Interviewer: The target is a DUF1659 domain-containing protein from Eubacteriales, or possibly one domain of it: MSINSTHAETAMVVRYQTGLNAEGLPLTRQKSLAKVKESAAIEEVYAVATALFSLLEYPIVEIRRNSSYILTEE

The starting binder is a nanobody: EVQLVESGGGLVQPGRSLTLSCAASGFTVSSNVMGWYRQAPGKQRELVALIFRSLIVYADSVKGRFTISRDNAKNSIYLQMNSLRPEDTALYYCAKHDPPRLGTNPRDNVYWGQGTQVTVSS

How does it sit on the target?

Designer: Every structure and binding outcome here is a computed prediction, not an experimental measurement. Residues are numbered sequentially along each chain, not by an antibody scheme.

The nanobody lies along a target helix and the loop after it. In CDR2, Phe52, Arg53, Ser54 and Leu55 gather around target Glu44, while Leu50 meets target Ala51 and Leu52. Val33 of CDR1 rests on target Ala47 and Ala51. CDR3 reaches target Tyr46, Thr50 and Ser54, and extends to Glu57, Ile60 and Ile63. Framework Tyr37 and Trp112 lean on target Leu55. Both chains have a Ser54 and a Leu55.

Interviewer: Does the V33Y mutant, in CDR1, bind more tightly than the starting design?

Designer: No, it is predicted to bind far less tightly, so the start remains our baseline. Binder Val33 sits against target Ala47 and Ala51, and with tyrosine there is no reliable pose. A large ring may not fit so close to the helix.

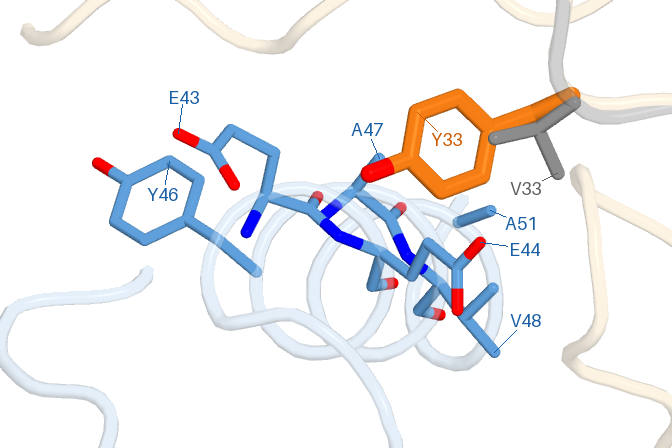
V33Y laid onto the earlier pose, with the old side chain gray, the new one orange, and target residues including Ala47 and Ala51 blue. The close-ups each come from a single predicted structure, whose polar contacts are dashed; the text goes by what most predictions agree on, which may be fewer bonds.

Interviewer: What would you expect L102T, in CDR3, to do to binding?

Designer: Probably strengthen it, and this mutant becomes the baseline. Binder Leu102 touches target Tyr46, Ile60 and Ile63, whereas the smaller, polar threonine has no consistent partner. Elsewhere, binder Leu47 now meets target Leu52, and binder Arg107 meets target Leu55. The loop may settle better, but the contacts at 102 don't explain the gain.

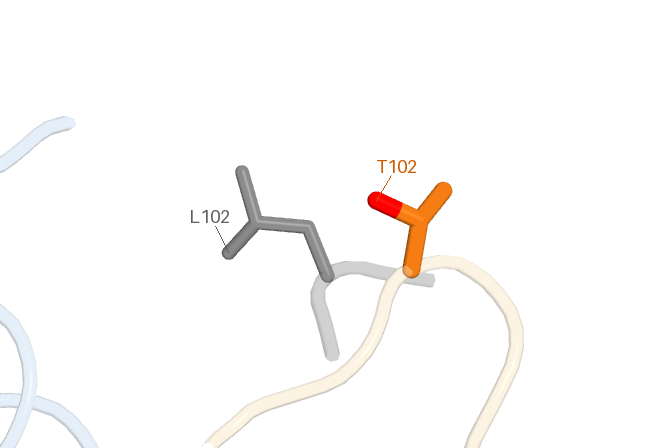
L102T, with the old binder laid onto the new pose and no target residue near enough to draw.

Interviewer: Should I expect H97V, also in CDR3, to boost binding?

Designer: No, expect a steep decline, so histidine stays. Binder His97 lies against target Ala51, and in the starting design it also hydrogen-bonds to target Ser54. The valine mutant cannot be placed with confidence, so I can only infer that histidine's reach or polarity matters.

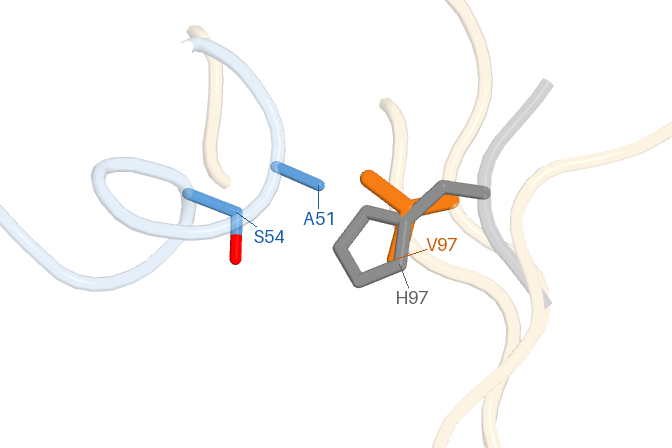
H97V beside target Ala51 and Ser54.

Interviewer: Does L55I, in the binder's CDR2, give tighter binding than the baseline?

Designer: Yes, tighter binding is predicted, and the baseline becomes L102T+L55I. Leucine contacts target Val36, Glu44, Val45 and Val48. Isoleucine keeps these and adds target Met12 and Ala40. Binder Val57 also picks up target Leu52, which binder Leu47 lets go. Branching nearer the backbone seems to suit this largely hydrophobic pocket.

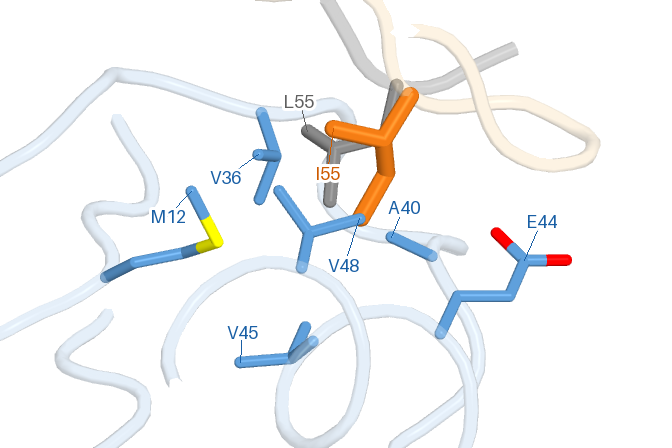
L55I among target Met12, Val36, Ala40, Glu44, Val45 and Val48.

Interviewer: What would F52H, in the same loop, do to binding, if anything?

Designer: Probably nothing, and the baseline stands. Binder Phe52 covers target Glu44, Ala47 and Val48. The smaller, more polar histidine gives up Ala47, which suggests that this contact contributes little.

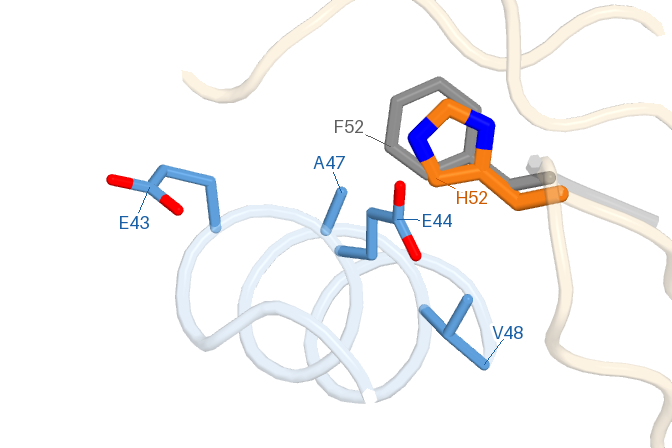
F52H beside target Glu43, Glu44, Ala47 and Val48.

Interviewer: Should I expect a boost from F52Y?

Designer: No, expect about the same binding, so it isn't carried forward. Tyrosine lies on target Glu44, Ala47 and Val48 just as phenylalanine does, and its hydroxyl finds no evident partner.

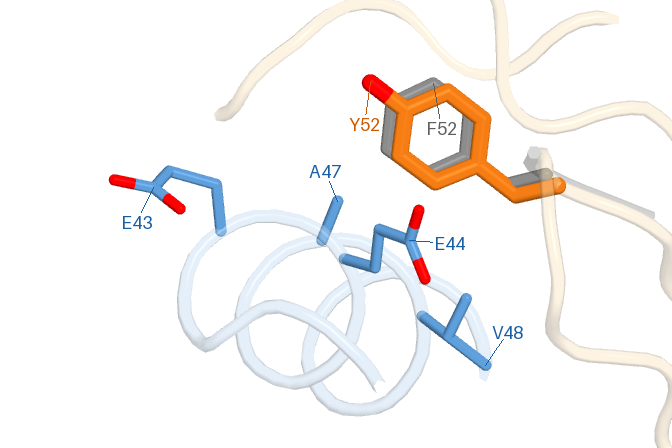
F52Y beside target Glu43, Glu44, Ala47 and Val48.

Interviewer: Does the S54H mutant, in CDR2, bind more tightly than the baseline?

Designer: No, about as tightly in the prediction, and serine stays. Binder Ser54 hydrogen-bonds to target Glu44. Histidine bonds to that glutamate through both backbone and side chain and also rests against it. The polar link survives, and the extra surface apparently adds little.

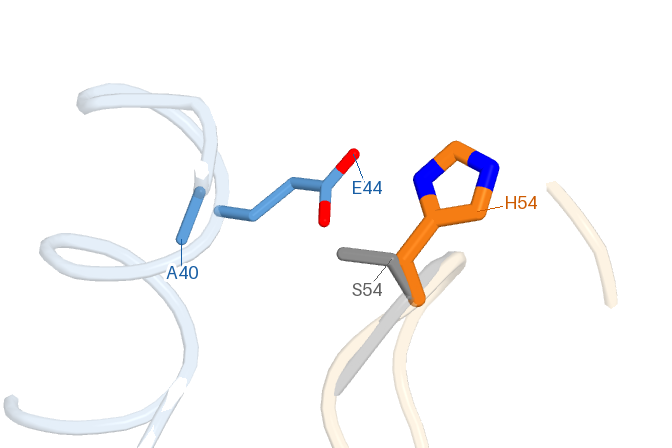
Binder S54H near target Ala40 and Glu44.

Interviewer: What would you expect from V110K, late in CDR3?

Designer: Probably weaker binding, so valine is kept. Binder Val110 only grazes target Ser54, while lysine hydrogen-bonds to it. But binder His97 loses its own bond to that serine, and binder Trp112 comes off target Leu55. The long, charged side chain seems to make its bond at its neighbours' expense.

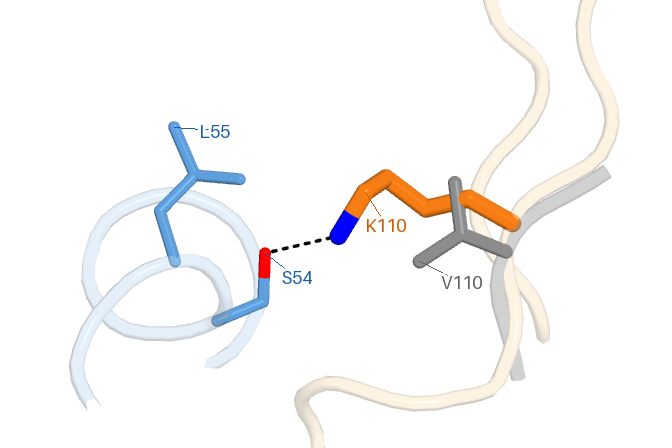
V110K near target Ser54 and Leu55.

Interviewer: Should I expect R107L, in CDR3, to improve binding?

Designer: No, expect a decline, leaving the baseline unchanged. Binder Arg107 lies against target Leu55 and hydrogen-bonds to its backbone. Leucine touches target Ser54 and Leu55, but its side chain cannot donate a hydrogen bond, which is the likely cost.

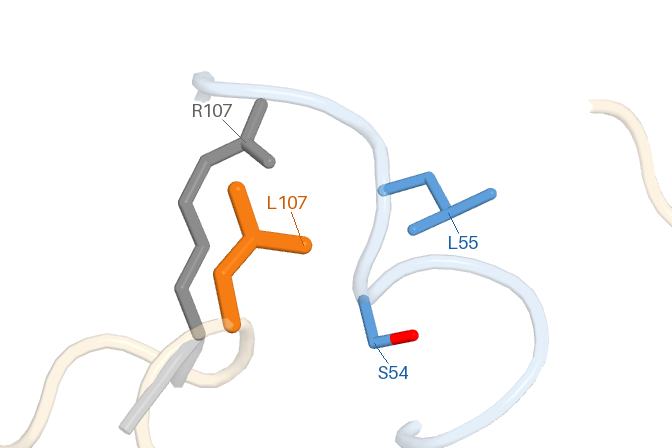
R107L beside target Ser54 and Leu55.

Interviewer: Does R107M bind more tightly than the baseline?

Designer: No, it is predicted to bind less tightly, so arginine stays. Methionine is long and flexible, yet it contacts only target Ser54, with no bond to the backbone of target Leu55. Both replacements suggest that this loop wants a polar donor as well as packing.

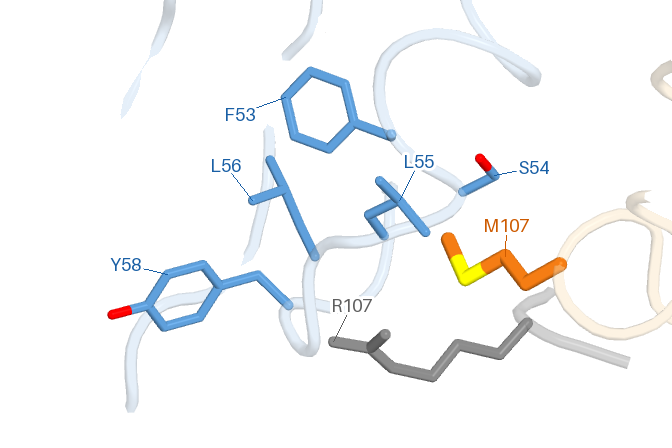
R107M with target Phe53, Ser54, Leu55, Leu56 and Tyr58.

Interviewer: What would I55F, back in CDR2, do to binding?

Designer: Probably weaken it greatly, so isoleucine is retained. Phenylalanine still reaches target Met12, Val36, Val45 and Val48, but drops Ala40 and Glu44. Binder Ser54 loses its hydrogen bond to target Glu44, and binder Val57 leaves target Ala34 and Leu52. I infer that the ring is too bulky and displaces the surrounding loop.

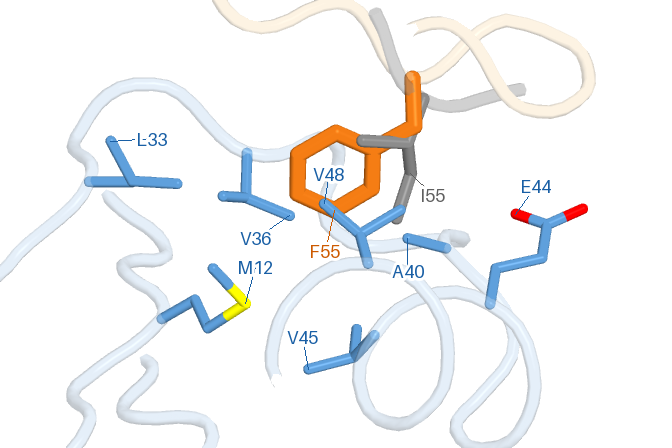
I55F among target residues including Met12, Val36, Glu44, Val45 and Val48.

Interviewer: Should I expect P100G, in CDR3, to boost binding?

Designer: No, a decline is likely, and proline stays. Binder Pro100 rests on target Thr50, whereas glycine merely brushes Tyr46 and Thr50. Binder Arg107 also loses both its packing and its hydrogen bond at target Leu55. Proline's rigidity may hold CDR3 in the shape those contacts need.

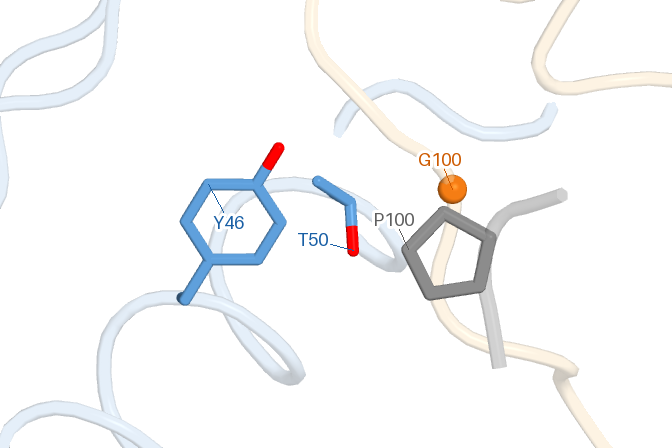
P100G near target Tyr46 and Thr50.

Interviewer: Does the S54Y mutant, in CDR2, hold the target more tightly?

Designer: No, less tightly by prediction, so it is set aside. Binder Ser54's hydrogen bond to target Glu44 gives way to a glancing touch, and binder His97 loses its bond to target Ser54. Since histidine at binder position 54 keeps the glutamate bond and is tolerated, losing that bond seems a better explanation than size alone.

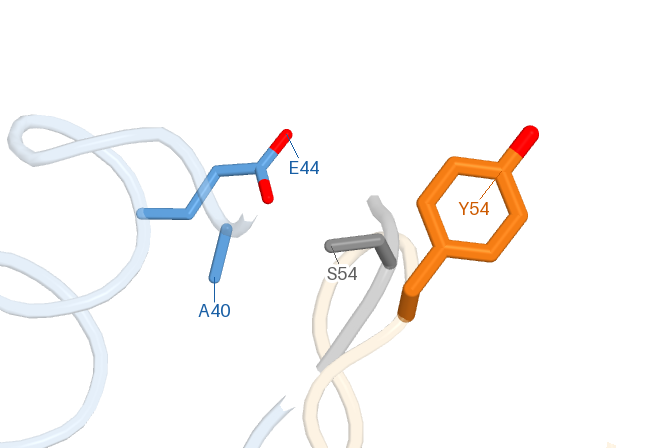
Binder S54Y near target Ala40 and Glu44.

Interviewer: What effect would you expect from I55P?

Designer: Probably much weaker binding, and the baseline holds. Of isoleucine's pocket contacts, proline retains only target Glu44 and Val48. Binder Ser54 trades its bond to target Glu44 for contact with Ala40, binder Val57 shifts from target Ala34 and Leu52 to Leu33, and binder Val33 gains target Val48. Proline likely underfills the pocket, and its constrained backbone, which lacks an amide hydrogen, may distort the turn.

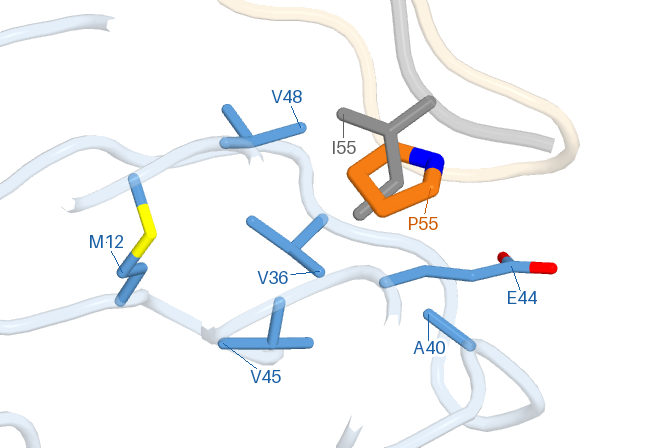
I55P among target Met12, Val36, Ala40, Glu44, Val45 and Val48.

Interviewer: Should I expect F52G, in CDR2, to boost binding?

Designer: Yes, a boost is likely, making L102T+L55I+F52G the baseline. The ring's contacts with target Glu44, Ala47 and Val48 shrink to a faint touch on Glu44. However, binder Arg53 replaces its packing on that glutamate with a backbone hydrogen bond, binder Val33 gains target Val48, and framework Arg45 reaches target Leu55. Binder Val57 loses target Ala34 and Leu52. All three rings behave alike here, so removing the bulk, or freeing the backbone, may let the neighbours seat better.

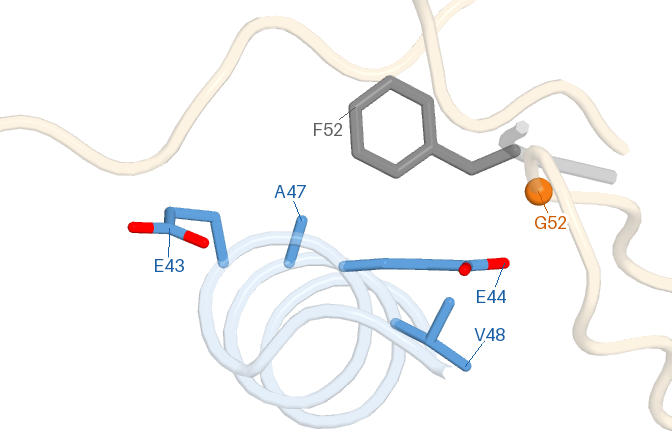
F52G beside target Glu43, Glu44, Ala47 and Val48.

Interviewer: Does the P99R mutant, in CDR3, bind more tightly than that baseline?

Designer: No, it is predicted to bind less tightly, so proline remains. Neither residue makes a lasting contact with the target, and binder Val57 just swaps target Leu33 for Leu52. The contacts don't explain the loss, though proline may help shape the loop.

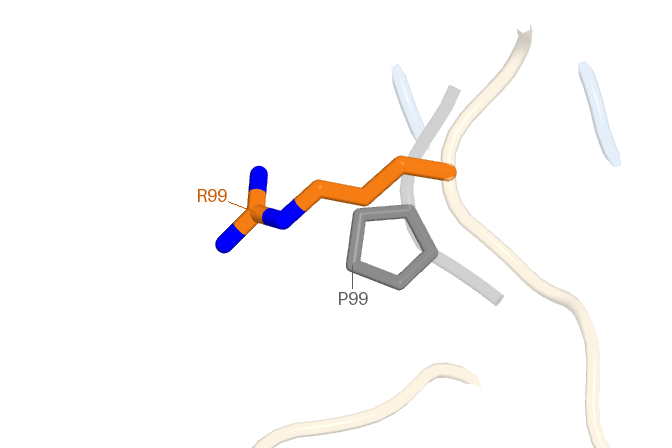
P99R, with no target residue near enough to draw.

Interviewer: Which design comes out best overall?

Designer: L102T+L55I+F52G, which is predicted to bind far better than the start and has a confidently modelled interface. Its sequence is: EVQLVESGGGLVQPGRSLTLSCAASGFTVSSNVMGWYRQAPGKQRELVALIGRSIIVYADSVKGRFTISRDNAKNSIYLQMNSLRPEDTALYYCAKHDPPRTGTNPRDNVYWGQGTQVTVSS

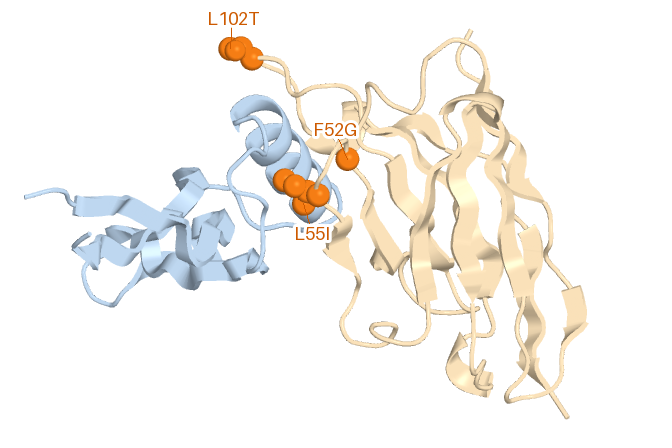
The whole final complex, with the target pale blue, the binder pale orange, and the substitutions L102T+L55I+F52G as orange spheres.

Interviewer: What does this target want from a binder?

Designer: The predictions favor a close fit at both ends of the helix. At one end, they favor isoleucine at binder position 55, in the pocket around target Val36, Val45 and Val48. Beside it, the CDR2 backbone and a donor at binder position 54, serine or histidine, hydrogen-bond to target Glu44. Glycine is preferred to a ring at binder position 52.

Along the helix, they favor keeping binder Val33, His97 and Pro100. At the far end, target Leu55 is surrounded by framework Tyr37, Arg45 and Trp112, with binder Arg107 bonding to its backbone. Threonine is preferred to leucine at binder position 102, despite touching the target less.

In the binder, the predictions argue against tyrosine at 33 or 54, phenylalanine or proline at 55, valine at 97, hydrophobic replacements at 107, lysine at 110, and the substitutions P99R and P100G. A new contact is not enough to favor a substitution, because what happens to the neighbouring contacts appears to matter as much.